The target is a TIR domain-containing protein from Candidatus Curtissbacteria, annotated as CD-NTase-associated protein 12/Pycsar effector, possibly just one domain of it: MIYITSTIHHSWNRKFNAKLCEALEKRGIKVYLPQRDTIQDKKIIFKQNHRVISRVKAVLAIAINESPNWGVEIGFSYGIGKKVIALTQARHEIPLMAKSMFSEVLEVKDPNNIKEYIDRLVKIIPQDN

The starting binder is a nanobody, numbered sequentially along its chain: QVQLQESGGGLVQPGGSLRLSCAASGSTLINHNLGWYRQVPGKERELVATISYDGDTYFADSARGRFTISRGNAKNTVYLQMNNLKPEDTAVYYCWSNDRSRPDIDTWGQGTQVTVSS

Predicted starting complex, target first:
């Protein structure tokens, strides 16, 4: 199972996160998508997301329209020894501290063209069998 | 669209127990996040307990250690076992569900009254 960390403060990211999640799940990847899977209660959100990150194989970071919470989740994931994989349109624009925590970076010309890069993305995601 | 119906509320003495049930119709609950909220008149609806689609449970501090939550997916039902009830537990209890296919839409039952009094 992988955890997707992406901002939800930008409408593009909310729509993209859902489409990417669907594409990964069609390829047999178990995905945790916080906007879908986390109970949206202020008393639960942190506990649930934190617990799930602690048990996933890897974190997939959407390095597009970065937010503070995105950075916090990457820092936590790296700090507990989780593999962090990034998807970006512009590698040189990724914040230095976050970029230094990524084990893999997939840079794509058009993030919306998921069919073009999904096979490459699946190959770099760790499988838990 | 899922529809929720609570049952099992009533009057109970302090220290007693109640089991609330919530039956769903119109859709299966297997991929839903589920829970129980409660409301005292004049106050905001507050979380009591939740059970995620994958079985993780969360409890409010007031419920932890006294209440348990479970799901009967074959019976399309969610349960709240309430033990060692206190007068402060007196409220209307609402079943809650969130379908992960439509995560911005919450569904609520009509509520069941729980009254803890001697």
């Amino acid at each position: 199972m992988i955890y997707i960390t992406s901002t939800i403060h930008h409408s593009w990211n909310r729509k993209f996160n859902a489409k990417l999640c669907e594409a990964l799940e069609k390829r047999g990847i178990k995905v945790y998508l916080p906007q879908r899977d986390t109970i949206q209660d202020k008393k639960i959100i942190f506990k649930q997301n934190h617990r799930v990150i602690s048990r996933v194989k890897a974190v997939l970071a959407i390095a597009i329209n970065e937010s503070p919470n995105w950075g916090v989740e990457i820092g936590f994931s790296y700090g507990i020894g989780k593999k962090v994989i990034a998807l970006t349109q512009a590698r040189h624009e990724i914040p230095l501290m976050a970029k230094s925590m990524f084990s893999e970076v997939l840079e794509v010309k058009d993030p919306n063209n998921i069919k073009e890069y999904i096979d490459r993305l699946v190959k770099i995601i760790p499988q838990d069998n | 669209q899922v529809q929720l119906q609570e049952s099992g509320g009533g009057l109970v003495q302090p220290g007693g127990s109640l089991r609330l049930s919530c039956a769903a119709s119109g859709s299966t609950l297997i991929n839903h996040n589920l829970g129980w909220y409660r409301q005292v008149p004049g106050k905001e609806r507050e979380l009591v307990a939740t059970i995620s689609y994958d079985g993780d449970t969360y409890f409010a501090d007031s419920a932890r250690g006294r209440f348990t939550i479970s799901r009967g997916n074959a019976k399309n039902t969610v349960y709240l076992q309430m033990n060692n009830l206190k007068p402060e537990d007196t409220a209307v209890y609402y079943c809650w569900s969130n379908d992960r296919s439509r995560p911005d839409i919450d569904t609520w039952g009509q509520g069941t009254q729980v009254t803890v009094s001697s």

The target's site combines helical residues, including R36, D37, K47, Q48, R51 and R55, with loop residues such as I39, D41 and I44. The nanobody meets it with all three CDRs and some framework. Every structure and effect here is computed, and none has been confirmed by experiment. Each step mutates the template, meaning the best design so far.

The first step is Y58->F, which is expected to increase binding. In CDR2, the tyrosine lies against target I44 and Q48, whereas phenylalanine lies against K43, I44 and K47. The backbone of binder T57 also gains a hydrogen bond to target R51. Without its hydroxyl, the ring may settle better among these side chains' carbon atoms. F58 joins the template.

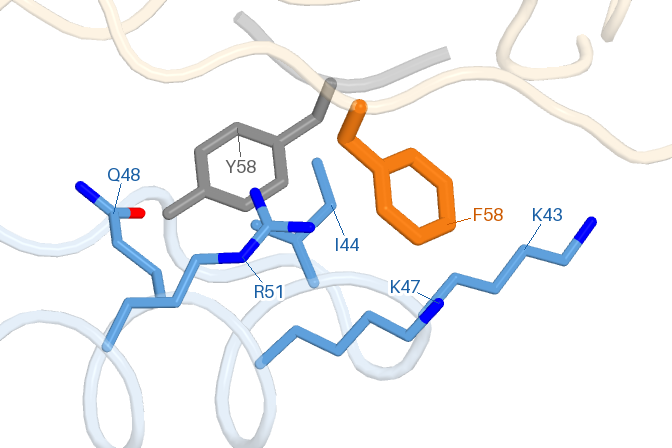
Y58->F with target K43, I44, K47, Q48 and R51; in close-ups the old side chain is gray, the new one orange and the target's residues blue. Throughout, dashed lines are the polar contacts of just the one model drawn; only those that persist from model to model count as bonds in the text.

Next, Y53->P seems to hurt predicted binding badly. This CDR2 tyrosine rests on target Y32 in the template's model, and the proline variant cannot be placed reliably. Proline removes the aromatic surface and restricts the backbone, and either could matter.

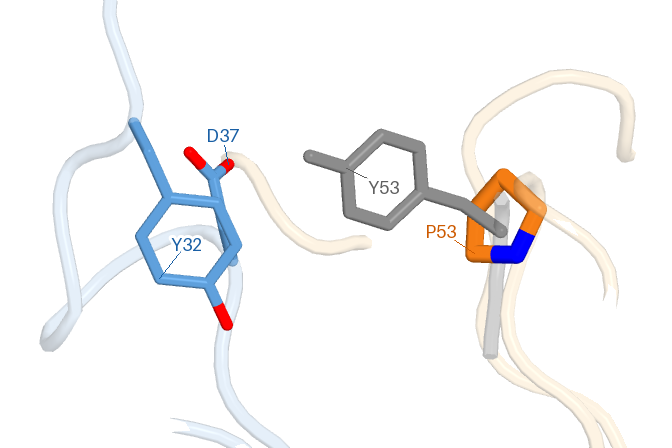
Y53->P laid onto the template's pose, with target Y32 and D37.

Placed in the template, S52->T appears favorable to modelled binding. Both serine and threonine at this CDR2 position only graze target I39 and Q48, so the contacts do not explain the gain. T52 is carried forward.

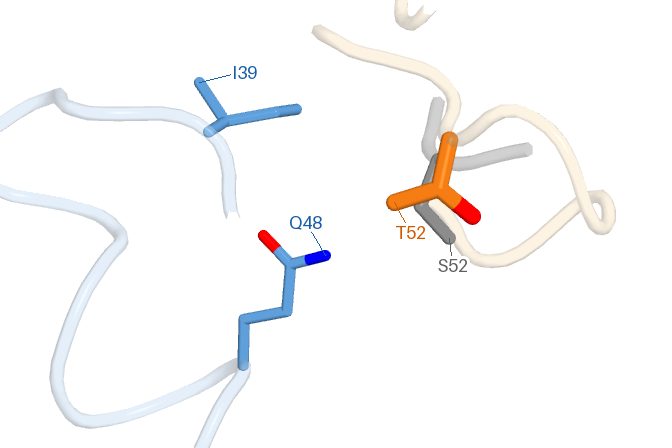
S52->T with target I39 and Q48.

We turn to D56->G, predicted to be far looser than the template. The CDR2 aspartate leans on target R51 and forms a salt bridge with it. Glycine supplies neither charge nor side chain, and no dependable pose emerges.

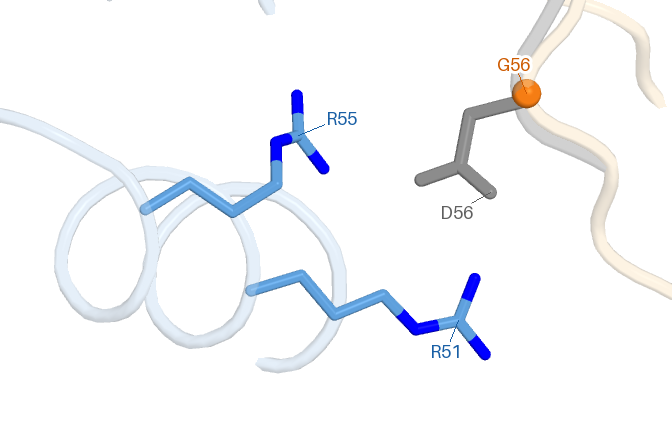
D56->G laid onto the template's pose, with target R51 and R55.

Following Y53->V, the binder is expected to hold the target much less tightly. The tyrosine, now modelled against target D37, gives way to a valine that makes no lasting contact. Neighboring binder D54 also loses its salt bridge with target R55, suggesting that the ring helps position the loop.

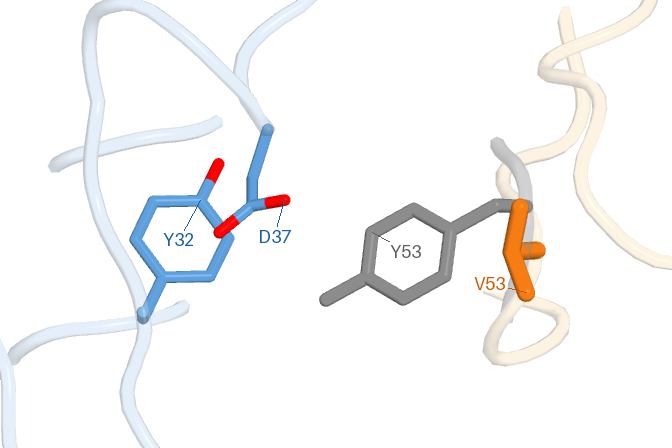
Y53->V with target Y32 and D37.

D56->R is worth a look, because it severely impairs predicted binding. The aspartate's partner is target R51, so this mutation puts a positive charge where a negative one was paired. Repulsion may contribute, though the pose is too uncertain to show it.

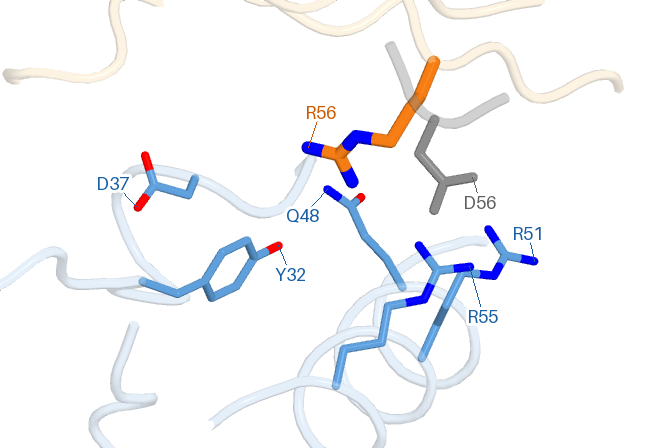
D56->R with target Y32, D37, Q48, R51 and R55.

With D56->Q, binding is expected to fall far below the template's. Glutamine merely brushes target R51 and R55, and the salt bridge to R51 is gone. A neutral polar group apparently cannot stand in for the carboxylate.

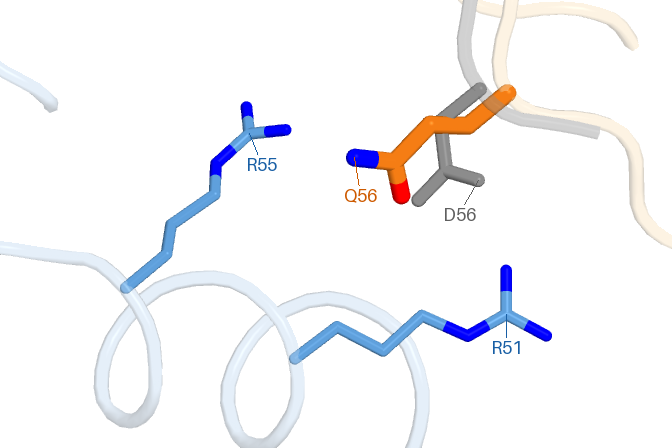
D56->Q with target R51 and R55.

The pair F58->Y + R100->Q seems very damaging to modelled binding. In the template, F58 lies across target I44, K47, Q48 and R51, while R100 in CDR3 rests on target R36 and forms a salt bridge with D37. The variant has no trustworthy pose, and this step alone cannot divide the blame.

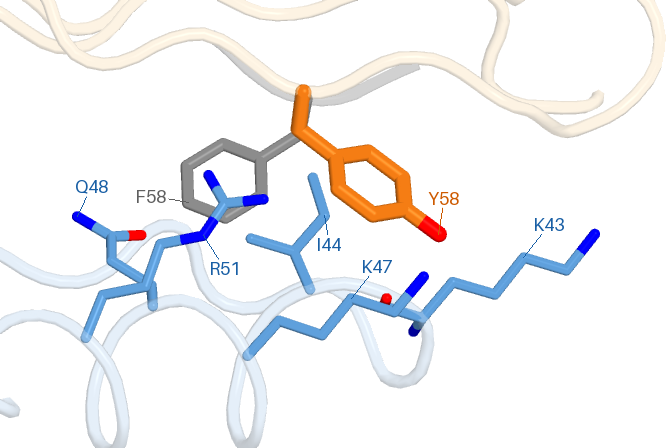
F58->Y, from the double mutant laid onto the template's pose, with target K43, I44, K47, Q48 and R51.

Y53->R appears strongly unfavorable to predicted binding. One might imagine arginine pairing with target D37, against which the tyrosine sits, but the model finds no convincing arrangement. Like proline and valine, arginine may simply be a poor substitute for an aromatic ring.

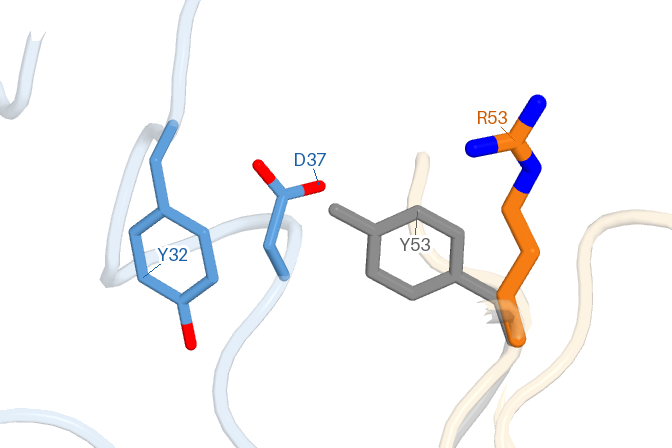
Y53->R laid onto the template's pose, with target Y32 and D37.

Now take N33->Y + Y53->L, which is computed to be much looser than the template. Binder N33, in CDR1, hydrogen-bonds to the backbone of target D37 and touches I39, while Y53 also rests on D37. Both contacts with D37 are altered at once and the pose becomes uncertain, so neither mutation can be judged separately.

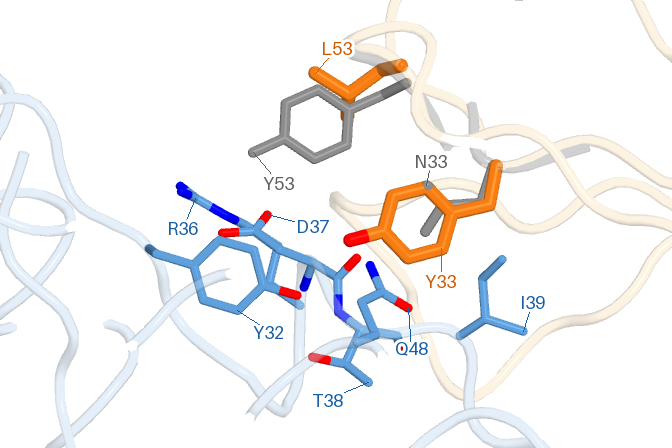
N33->Y + Y53->L laid onto the template's pose, with target Y32, R36, D37, T38, I39 and Q48.

After F58->Y + P103->Y, the binder is expected to attach less tightly. Y58 keeps the same four neighbors as F58, and in CDR3 Y103 adds target Q35 to the proline's contact with R36. However, binder D54 loses its salt bridge to target R55, and T57 its backbone hydrogen bond to R51. That hydrogen bond arrived with F58, which casts suspicion on the restored hydroxyl without proving the case.

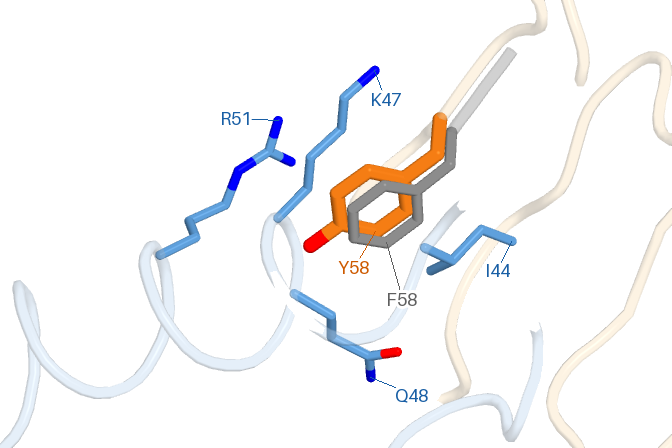
F58->Y, from the double mutant, with target I44, K47, Q48 and R51.

R102->N + P103->Y deserves attention, because it improves predicted binding. Neither arginine nor asparagine at CDR3 position 102 holds a steady contact. Y103 lies against target Q35 and R36, where proline reached only R36, and now hydrogen-bonds to Q35. Binder D104 also gains a salt bridge with target R14. Removing a nearby positive charge may help that pairing, but the credit belongs to the two mutations together. Both enter the template.

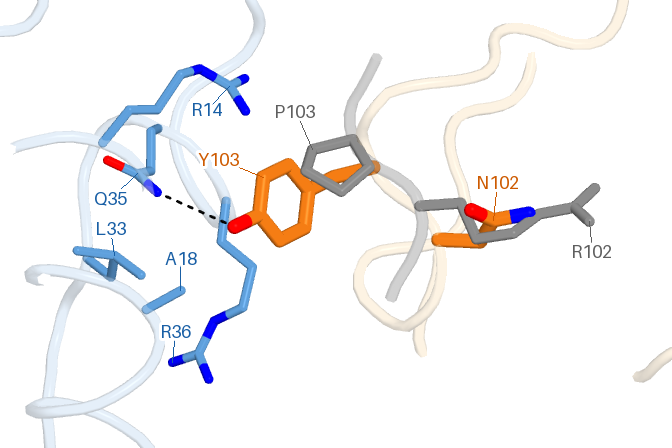
R102->N + P103->Y with target R14, A18, L33, Q35 and R36.

Once T50->L is introduced, binding is expected to decrease. At this CDR2 position, threonine and leucine both touch target I39 and I44. The larger side chain may fit less well, but the unchanged contacts leave the cause open.

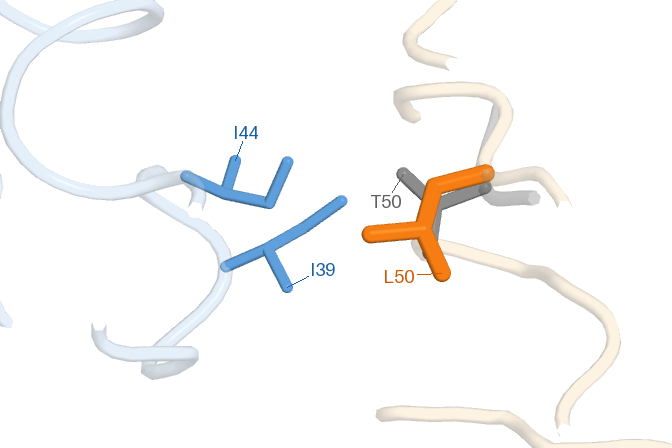
T50->L with target I39 and I44.

D56->L seems to weaken modelled binding. Leucine gives up the salt bridge with target R51 and only skims R55. The loss is milder than with glycine, arginine or glutamine, although the template has since changed. All four lack the negative charge, their likeliest shared shortcoming.

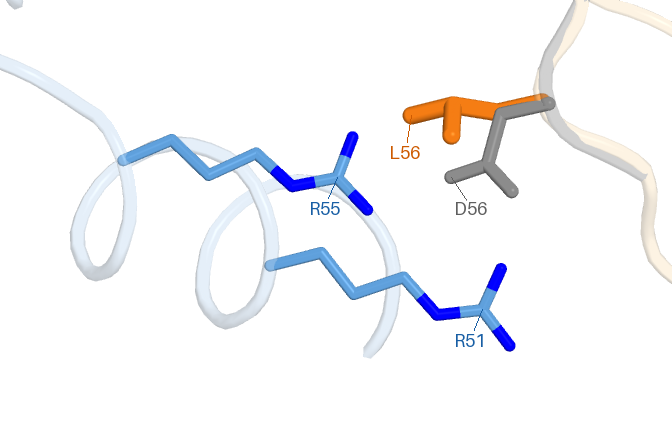
D56->L with target R51 and R55.

In the template, D54->K looks highly unfavorable to predicted binding. This CDR2 aspartate forms a salt bridge with target R55, and with lysine there the complex has no reliable pose. Charge reversal plausibly turns an attraction into a repulsion.

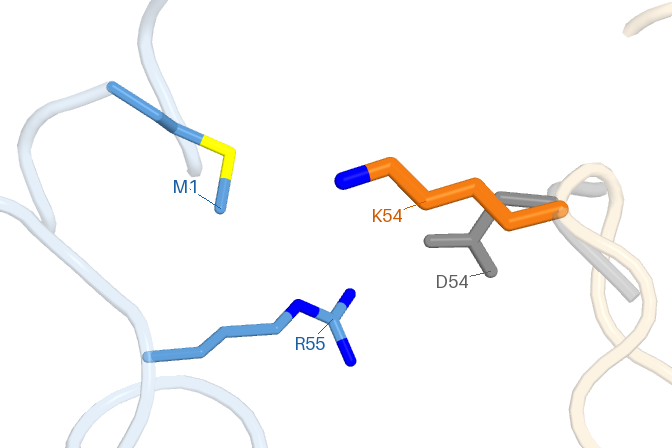
D54->K laid onto the template's pose, with target M1 and R55.

Consider R100->Q on its own, predicted to be far looser than the template. The arginine sits against the like charge of target R36, yet replacing it leaves the pose unresolved. Its packing there and its salt bridge with target D37 apparently outweigh any repulsion. This mutation could by itself account for the large loss seen when it was paired with F58->Y.

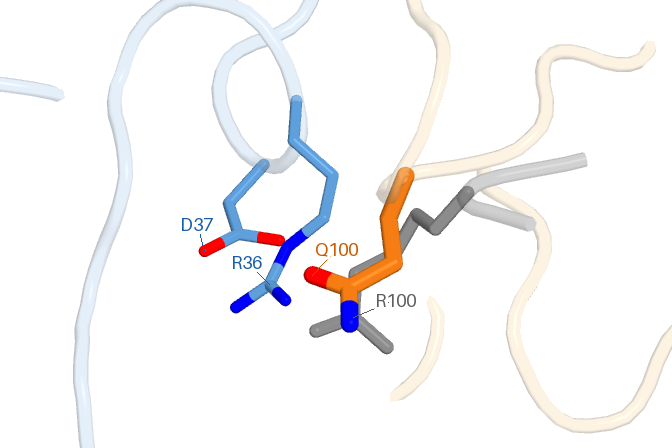
R100->Q laid onto the template's pose, with target R36 and D37.

The best design overall carries S52->T + Y58->F + R102->N + P103->Y. It is predicted to bind far better than the start, with a confidently modelled interface: QVQLQESGGGLVQPGGSLRLSCAASGSTLINHNLGWYRQVPGKERELVATITYDGDTFFADSARGRFTISRGNAKNTVYLQMNNLKPEDTAVYYCWSNDRSNYDIDTWGQGTQVTVSS

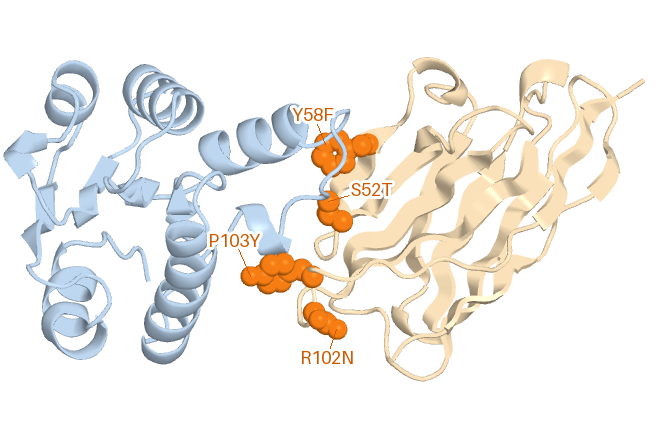
The whole final complex, with the target pale blue, the binder pale orange and side chains that differ from the start as orange spheres.

For this target, the predictions favor acidic side chains facing its arginines: binder D54 with R55, D56 with R51 and, less directly tested, D104 with R14. Around target D37 they favor the aromatic ring of binder Y53 and the positive charge of R100, with N33 bonding to the backbone. Binder position 58 does better with phenylalanine than tyrosine across target I44, K47, Q48 and R51. Threonine is preferred at 50 and 52, and Y103 suits target Q35 and R36 when accompanied by N102. Binder Y37, L47 and W96 contact target D41, I44 and I39 respectively, but were never varied.

The predictions argue against removing or reversing the charges at binder positions 54, 56 and 100, trading away the ring at 53, or enlarging position 50 to leucine.